Designing a nanobody against a cyanobacterial transcriptional repressor

The target is a transcriptional repressor from Cyanophyceae, possibly a single domain of it: MTQSDSSNISERLYLEDNPAEVLRMLLNQEGFRITDQRQKILQVLREVPEGEHLSAEDVQDKLTASGEKIGFSTIYRALHLLVDLGILRELTLSEGRKYYEFCNPLMGDHHHLVCTECGTVTEFEDSAILSLGSKEALDHGFSLLDCQFTVRGLCSKCAGLS

The starting nanobody, numbered sequentially along its chain like the target: QVQLQESGGGLVQAGGSLRLSCAASEHILGPLFLGWFRQAPGKEREFVAAIFLNLGITYYADSVKGRFTISRDNAKRTQYLQMSSLKPEDTAVYYCAASLLLDIGDSDEDYNYWGQGTQVTVSS

The predicted pose of the binder on its target:
């Protein structure tokens, strides 16, 4: 299986004549509204403190600790579906590991400063970043789906400034 | 708890335009559907339009399709219902409603949170 399946889902929703019907088909296909494993995965992510992020492995560990027996491949597919639906964002912070956080549909997404030495993450908002992303997407004939901005550097502690 | 606040209602001549707004007062994580409903005197509340905010997917009742449009500001903090080519038949109290379930609903039973409503009056 290729990554194109996940990208194609989001692109299909955007480009279809009836995107609400495509969304309905996707949700019914996966049985999302029934009490199922996806609600348990979302609940784990809802309990994460603001500014913290979980990998797929972290999600599995928390589910196992709570007594759930959900396979890793099921968790992984659910996380990717939730990313395609715009509910979660997939982040690459340091060392290429993937992390997941909620999108806030009512507010602009925040961005990340990552210390490459200690791994601390600071979140910030700046509307100019979204404005630039929107402009560049429009100028190149793209429809903006997501705009992620990550600054990699050294925190004051690791840089010796404090 | 989602709390919703509508504004922008008022009196307008037929053929005119109004823009209603809906602001949510709470931080929301997860799926979010925002629906617009209206109720004319002596009639049942009816569906007008909805948006799945996470992906910006919109859906309209046939009676308003082509005349009403949902939009939002760049920060996604406020959702607007742009109403154009207004007719006396559009006179109603307009309600903003929200659902946190993954469900595309055109029924008021699918929505858990409701604003107080804003009056729109279209004179001939």
């Amino acid at each position: 299986m290729t990554q194109s399946d996940s990208s194609n889902i989001s692109e299909r929703l955007y480009l279809e004549d009836n995107p609400a019907e495509v969304l309905r088909m996707l949700l019914n296909q996966e049985g999302f509204r029934i009490t199922d494993q996806r609600q348990k995965i979302l609940q784990v992510l809802r309990e994460v403190p603001e500014g913290e992020h979980l990998s797929a492995e972290d999600v599995q560990d928390k589910l196992t600790a709570s007594g759930e027996k959900i396979g890793f491949s099921t968790i992984y597919r659910a996380l990717h579906l939730l990313v395609d639906l715009g509910i979660l964002r997939e982040l690459t912070l340091s060392e290429g590991r993937k992390y997941y956080e909620f999108c806030n549909p009512l507010m602009g997404d925040h961005h990340h400063l990552v210390c490459t030495e200690c791994g601390t993450v600071t979140e910030f908002e700046d509307s100019a970043i979204l404005s630039l992303g929107s402009k560049e997407a429009l100028d190149h004939g793209f429809s903006l789906l997501d705009c992620q901005f990550t600054v990699r550097g050294l925190c004051s502690k690791c840089a010796g400034l404090s | 708890q989602v709390q919703l606040q509508e504004s922008g209602g008022g009196l307008v001549q037929a053929g005119g335009s109004l823009r209603l707004s809906c602001a949510a007062s709470e931080h929301i994580l997860g799926p979010l559907f925002l629906g617009w409903f209206r109720q004319a005197p002596g009639k049942e509340r009816e569906f007008v339009a909805a948006i799945f905010l996470n992906l910006g997917i919109t859906y309209y009742a046939d009676s308003v399709k082509g005349r009403f449009t949902i939009s939002r500001d760049n920060a996604k903090r406020t959702q607007y219902l742009q109403m154009s080519s207004l007719k006396p038949e559009d006179t109603a109290v307009y309600y903003c409603a929200a659902s946190l379930l993954l469900d595309i609903g055109d029924s008021d039973e699918d929505y858990n949170y409701w604003g107080q409503g804003t009056q729109v009056t279209v004179s001939s």

Every structure and every effect on binding described here comes from computer prediction, and none has been measured.

Is binding better after changing the binder's L to I at position 29 and G to D at position 30, or not?

Prediction: Not. It is far worse than for the starting design, which remains the incumbent, the best design so far. Both positions are in the CDR1 loop, where L29 rests against the target's F102 and G30 lies at the fringe of the target's R46, I87, F102 and P105. The variant has no reliable modelled pose. Branching near the backbone at 29 or a charged side chain in place of flexible glycine could each disturb the loop, and this step cannot separate them.

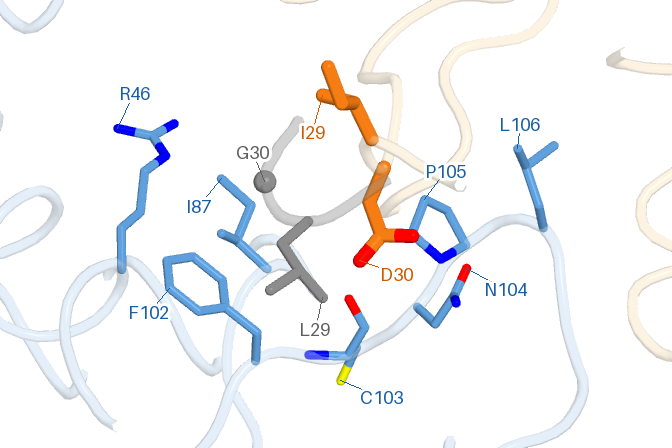
L to I at position 29 and G to D at position 30, laid onto the earlier pose near the target's R46, I87, F102 and P105, with old side chains gray, new ones orange and target residues blue. Only one of the repeated predictions is pictured each time, with dashes for its possible hydrogen bonds; the description keeps to bonds found in a majority of the models.

Compared with the incumbent, does the version with L to R at position 29 and L to P at position 53 have improved binding?

Prediction: No, binding declines, and the starting design stays. The binder's L29 has a hydrophobic contact with the target's F102, while L53, in CDR2, only grazes the target's P105 and L106. The model cannot place the variant with any certainty. Proline may constrain CDR2, or arginine may fit poorly at 29, but neither is tested alone.

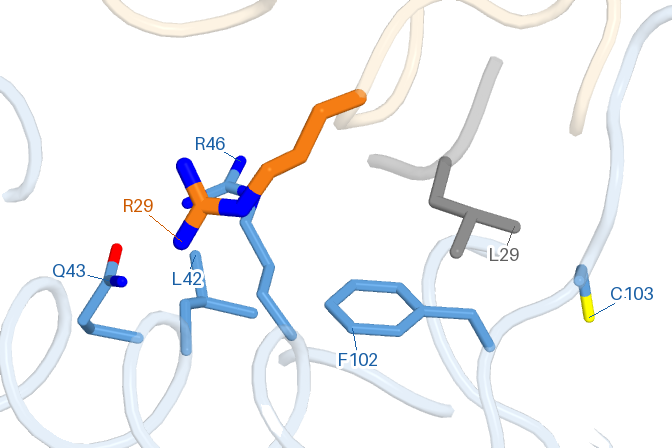
L to R at position 29, laid onto the earlier pose near the target's L42, Q43, R46 and F102.

How should the variant with L to K at position 29 and P to L at position 31 be ranked against the incumbent?

Prediction: Above it, so both substitutions are carried forward. Where the binder's L29 leaned on the target's F102, K29 lies along the target's R46 and hydrogen-bonds to the backbone of V48. Lysine suits such a spot, with a hydrocarbon stem for packing and an amino tip that can reach a backbone carbonyl. The binder's P31 sat against the target's I87, whereas L31 has no lasting contact.

The whole pose also moves. The binder's L32, F52 and N54 now gather on the target's I87, while A24 and I28 leave the target's L106 and L32 leaves its P105. The gain may come from the lysine, from a loop freed of its proline, or from both.

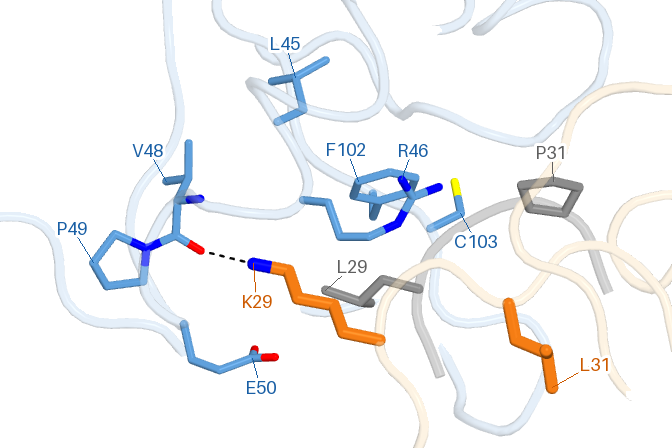
L to K at position 29 and P to L at position 31, with the target's R46, V48 and F102.

Is binding better after H to P at position 27 and L to V at position 102, or not?

Prediction: Not. It is much worse, and the incumbent stands. The binder's H27, in CDR1, merely brushes the target's N104. Its L102, in CDR3, is far more involved, nestling against the target's L27, L42 and I87 and making a backbone hydrogen bond to Q39. No dependable pose emerges for the variant. Valine may be too short for that hydrophobic patch, though the proline could also be responsible.

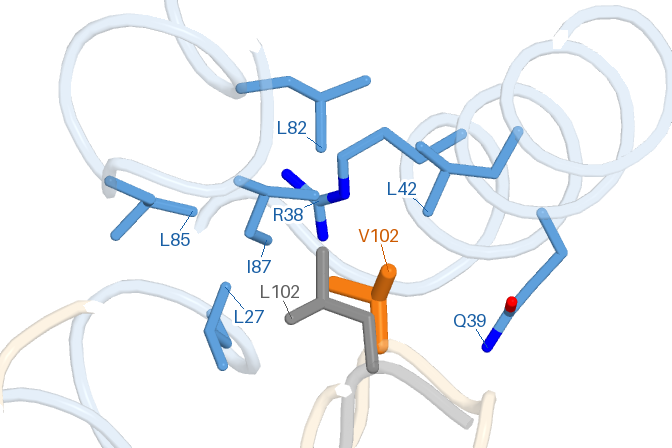
L to V at position 102, with the target's L27, Q39, L42 and I87.

Can you tell me whether L to M at position 102 together with I to D at position 104 improves binding over the incumbent?

Prediction: No, binding falls sharply, and neither substitution is kept. The binder's L102 covers the target's L27, L42 and I87, and its CDR3 neighbour I104 sits on the target's A20, L23 and R24. The variant finds no trustworthy pose. Methionine is still hydrophobic, so a charge brought against A20 and L23 is the more obvious suspect, but that is only a chemical inference.

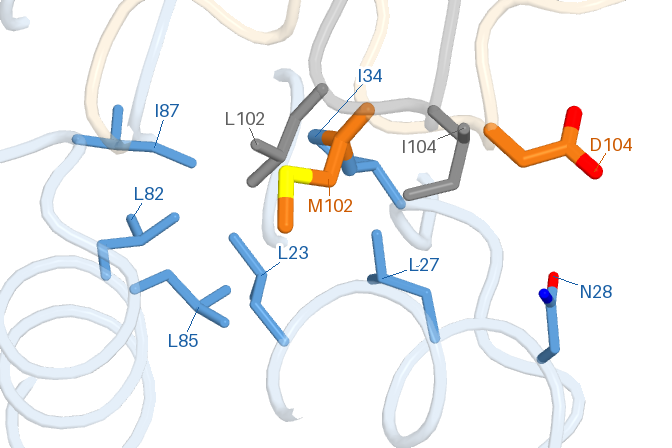
L to M at position 102 and I to D at position 104, with the target's L23, L27, L85 and I87.

Where does the variant with F to L at position 52 and Y to W at position 59 rank against the incumbent?

Prediction: About level, so the incumbent is retained. In CDR2, F52 contacts the target's L23 and I87, but the smaller L52 only skims L85. Meanwhile the larger W59 keeps the contact Y59 had with the target's A20 and extends to L23. Elsewhere, the binder's N54 trades the target's I87 for P105, its L55 and L101 pick up the target's G86 and Q39 respectively, and its L102 loses the target's L42. Packing lost at 52 may be offset by packing gained at 59.

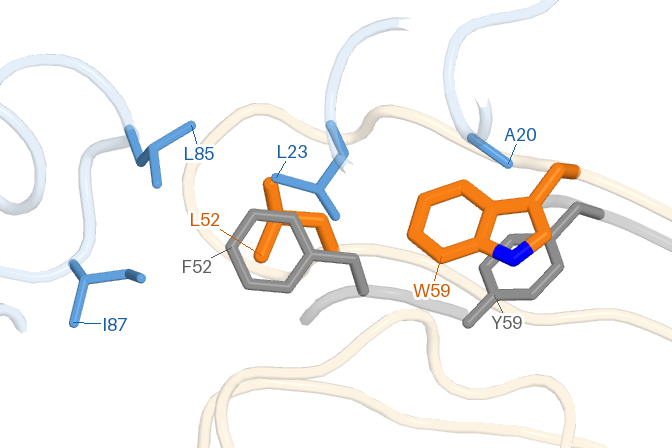
F to L at position 52 and Y to W at position 59, with the target's A20, L23, L85 and I87.

Is binding better after D to I at position 103, or not?

Prediction: Better, yes, and this variant becomes the incumbent. Old or new, this CDR3 residue hardly reaches the target's Q39, so its own contacts do not explain the gain. The differences lie elsewhere: the binder's I104 gains a backbone hydrogen bond to the target's R24, its I57 settles on the target's A20, and its L102 loses the target's L42. Replacing a charge that has no partner in this pose with a branched hydrophobic residue may help the loop seat itself.

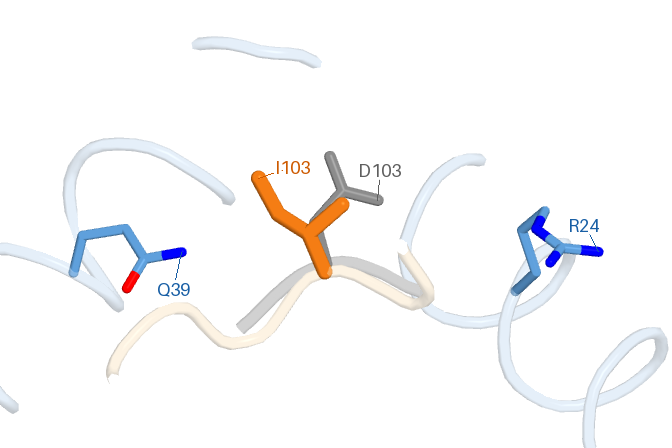
D to I at position 103, with the target's R24 and Q39.

Compared with this incumbent, does the version with Y to R at position 59 have improved binding?

Prediction: No, binding declines steeply, and tyrosine stays. The binder's Y59 lies on the target's A20, whereas R59 makes no persistent contact. The binder's I104 also loses its hydrogen bond to the target's R24, and new contacts from L31 to the target's L106 and from I57 to its L23 do not compensate. With tryptophan tolerated in an earlier pair, this spot seems to favor an aromatic ring over a flexible, charged chain.

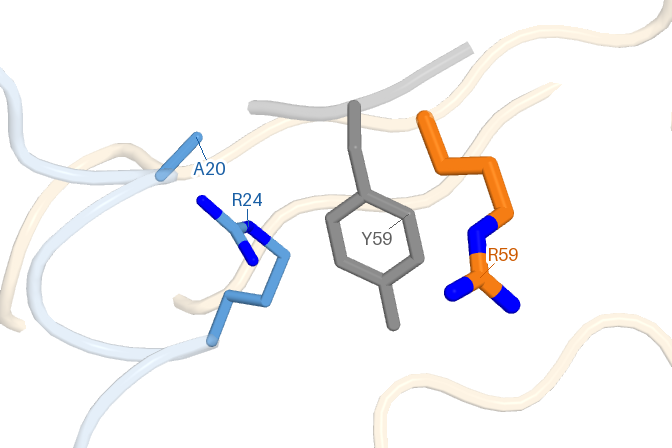
Y to R at position 59, with the target's A20 and R24.

How should the variant with G to S at position 30 and L to G at position 102 be ranked against the incumbent?

Prediction: Far below it, so both are dropped. The binder's G30 sits just at the edge of the target's R46 and F102, and its L102 now rests on the target's L27, L85 and I87. The variant's placement is unresolved. Glycine at 102 removes the entire side chain that covers this patch, a likely cost, although serine at 30 may add its own.

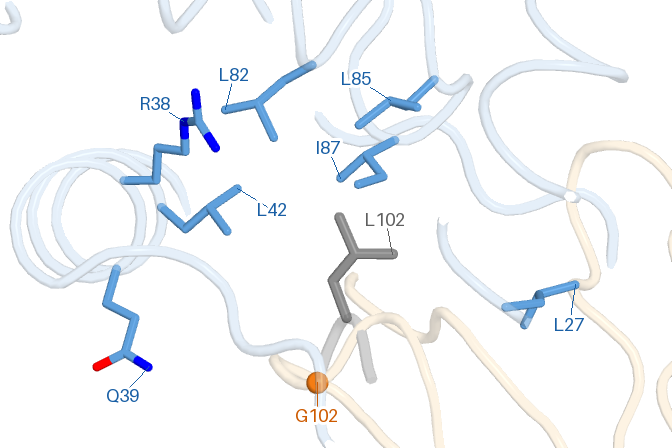
L to G at position 102, with the target's L27, L42, L85 and I87.

Is binding better after G to P at position 30 and L to R at position 100, or not?

Prediction: Not. It is far worse, and the incumbent holds. The binder's G30 is only marginally in contact with the target's R46 and F102. Its L100, in CDR3, lies against R46 and hydrogen-bonds to it through the backbone. The model settles on no convincing pose for the variant. Proline restricts a backbone that glycine leaves free, and arginine brings a positive charge toward another, so either could hurt.

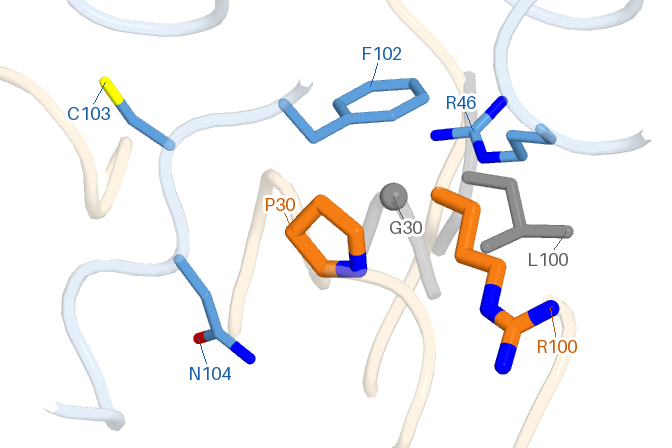
G to P at position 30 and L to R at position 100, with the target's R46 and F102.

Does L to R at position 100, on its own, improve binding over the incumbent?

Prediction: No, binding declines, and leucine stays. The binder's R100 preserves both the packing and the backbone hydrogen bond with the target's R46, but puts like charges close together, which probably costs binding. The binder's K29 gains a hydrogen bond to the backbone of R46 and loses contact with the target's F102. The drop is smaller than in the previous step, suggesting that proline at 30 does additional harm there.

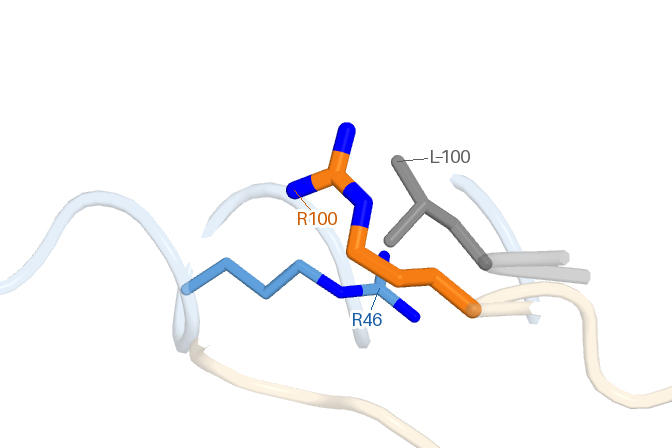
L to R at position 100, with the target's R46.

How does the variant with G to D at position 30 and I to Y at position 57 rank against the incumbent?

Prediction: Far below it, and neither is adopted. Unlike glycine, the binder's D30 presses on the target's R46 and F102 and makes a backbone hydrogen bond to R46. In CDR2, I57 covered the target's P19 and A20, and Y57 spreads over L15, P19 and L23. However, the binder's K29 loses its packing on the target's R46 and its bond to V48, and I104 loses its bond to the target's R24. The new contacts appear to displace more useful ones, though the blame cannot be divided between the substitutions.

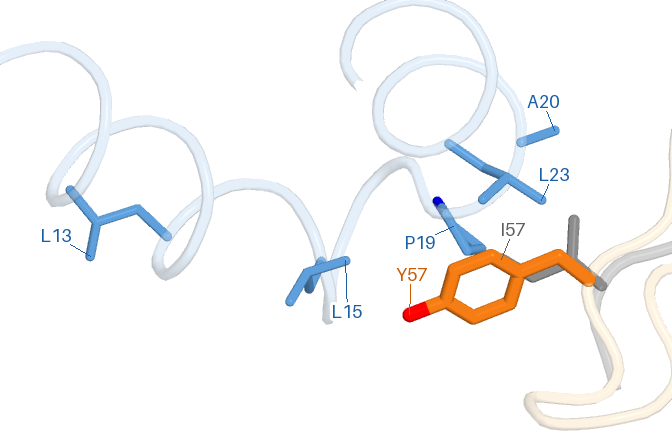
I to Y at position 57, with the target's L15, P19, A20 and L23.

Is binding better after G to I at position 30 and F to Y at position 52, or not?

Prediction: Not. It is much worse, leaving the incumbent in place. The binder's G30 lies at the margin of the target's R46 and F102, and its F52 fits against the target's L23, L85 and I87. No credible pose is found for the variant. Isoleucine may crowd CDR1, and tyrosine may push a hydroxyl into a greasy patch with nothing to bond to.

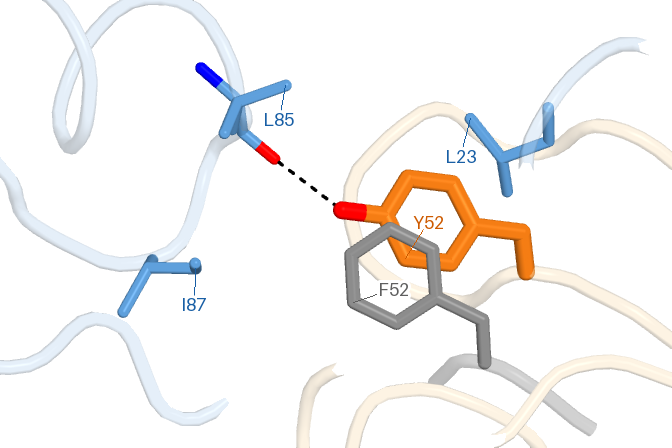
F to Y at position 52, with the target's L23, L85 and I87.

Compared with the incumbent, does the version with L to G at position 100 have improved binding?

Prediction: No, binding declines, so the substitution is discarded. The binder's G100 keeps the backbone hydrogen bond to the target's R46 but loses leucine's packing against it. Taken with the arginine result, this suggests that the hydrogen bond is not enough, and that R46 is best met by an uncharged side chain lying along it.

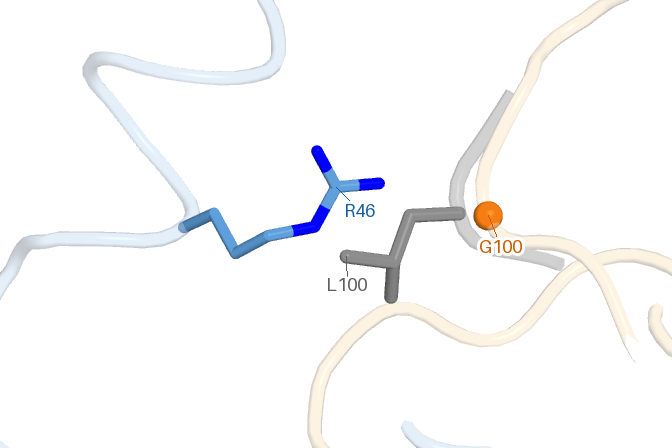
L to G at position 100, with the target's R46.

How should the variant with L to D at position 102 be ranked against the incumbent?

Prediction: Far below it, and leucine is retained. The binder's L102 sits on the target's L27, L85 and I87, while with aspartate the model offers no reliable pose. Burying a carboxylate among these hydrophobic residues would be costly. This step isolates position 102, and it agrees with the losses seen when valine, methionine and glycine came in pairs with other substitutions.

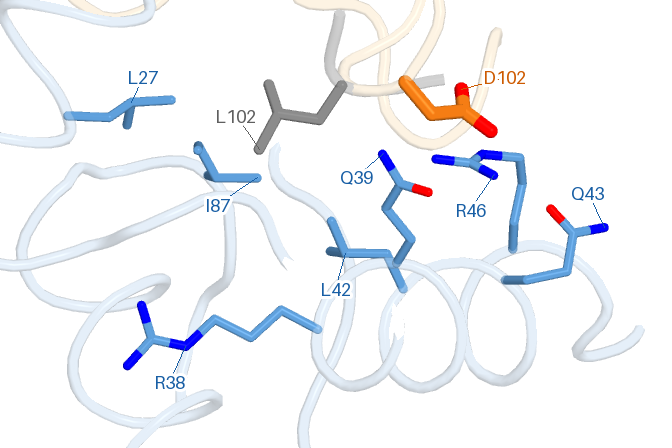
L to D at position 102, with the target's L27, L42 and I87.

Is binding better after L to V at position 32 and T to L at position 58, or not?

Prediction: Not. It is far worse, and the incumbent survives. In CDR1, L32 reaches the target's I87, which the shorter V32 scarcely does. In CDR2, position 58 only grazes the target's A20 with either residue. The binder's I57 slides from the target's P19 to L23, its Y59 gains a hydrogen bond to the backbone of A20, its L102 regains the target's L42, and its I104 loses the bond to R24. Weaker cover of I87 is a plausible cause, but a contribution from 58 cannot be excluded.

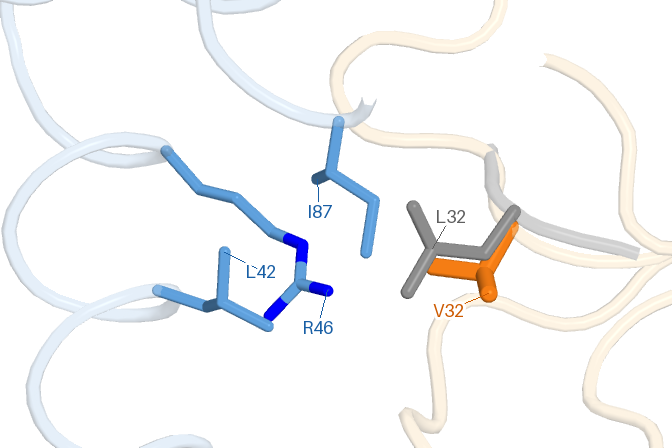
L to V at position 32, with the target's L42, R46 and I87.

The best design overall carries L to K at position 29, P to L at position 31 and D to I at position 103. It is predicted to bind far better than the starting design, although the modelled interface is only moderately certain.

Its sequence is: QVQLQESGGGLVQAGGSLRLSCAASEHIKGLLFLGWFRQAPGKEREFVAAIFLNLGITYYADSVKGRFTISRDNAKRTQYLQMSSLKPEDTAVYYCAASLLLIIGDSDEDYNYWGQGTQVTVSS

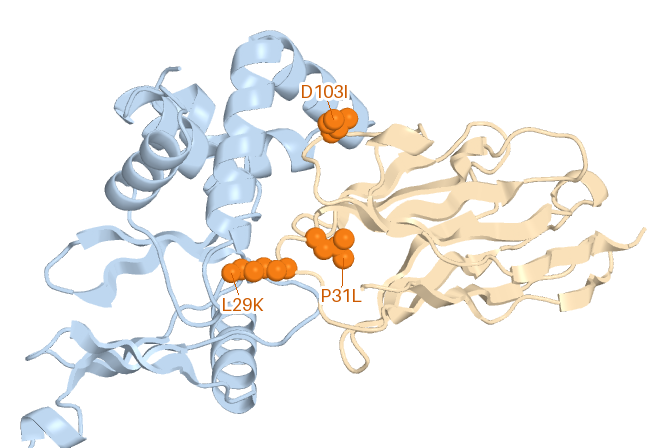
The whole final complex, with the target pale blue, the binder pale orange and the side chains that differ from the start as orange spheres.

What does this target want from a binder?

The predictions favor hydrophobic cover for the target's L23, L27, L85 and I87, supplied by the binder's L32, F52, L102 and I104, with the clearest evidence for leucine at 102. Beside that patch, the target's P19 and A20 are met by I57 and an aromatic residue at 59. Around the target's R46, they favor leucine at binder position 100 and lysine at 29, which also reaches the backbone of V48 and arrives together with leucine at 31. At binder position 103, isoleucine is preferred to aspartate despite making little contact.

The predictions argue against aspartate at binder position 102, arginine at 59 or 100, and removing the side chain at 100. Glycine looks safest at 30, since every variant replacing it fares far worse, though always with a second substitution. Added contacts are no guarantee of better predicted binding, especially when they come at the expense of the hydrogen bonds from the binder's K29 and I104 to the target's V48 and R24.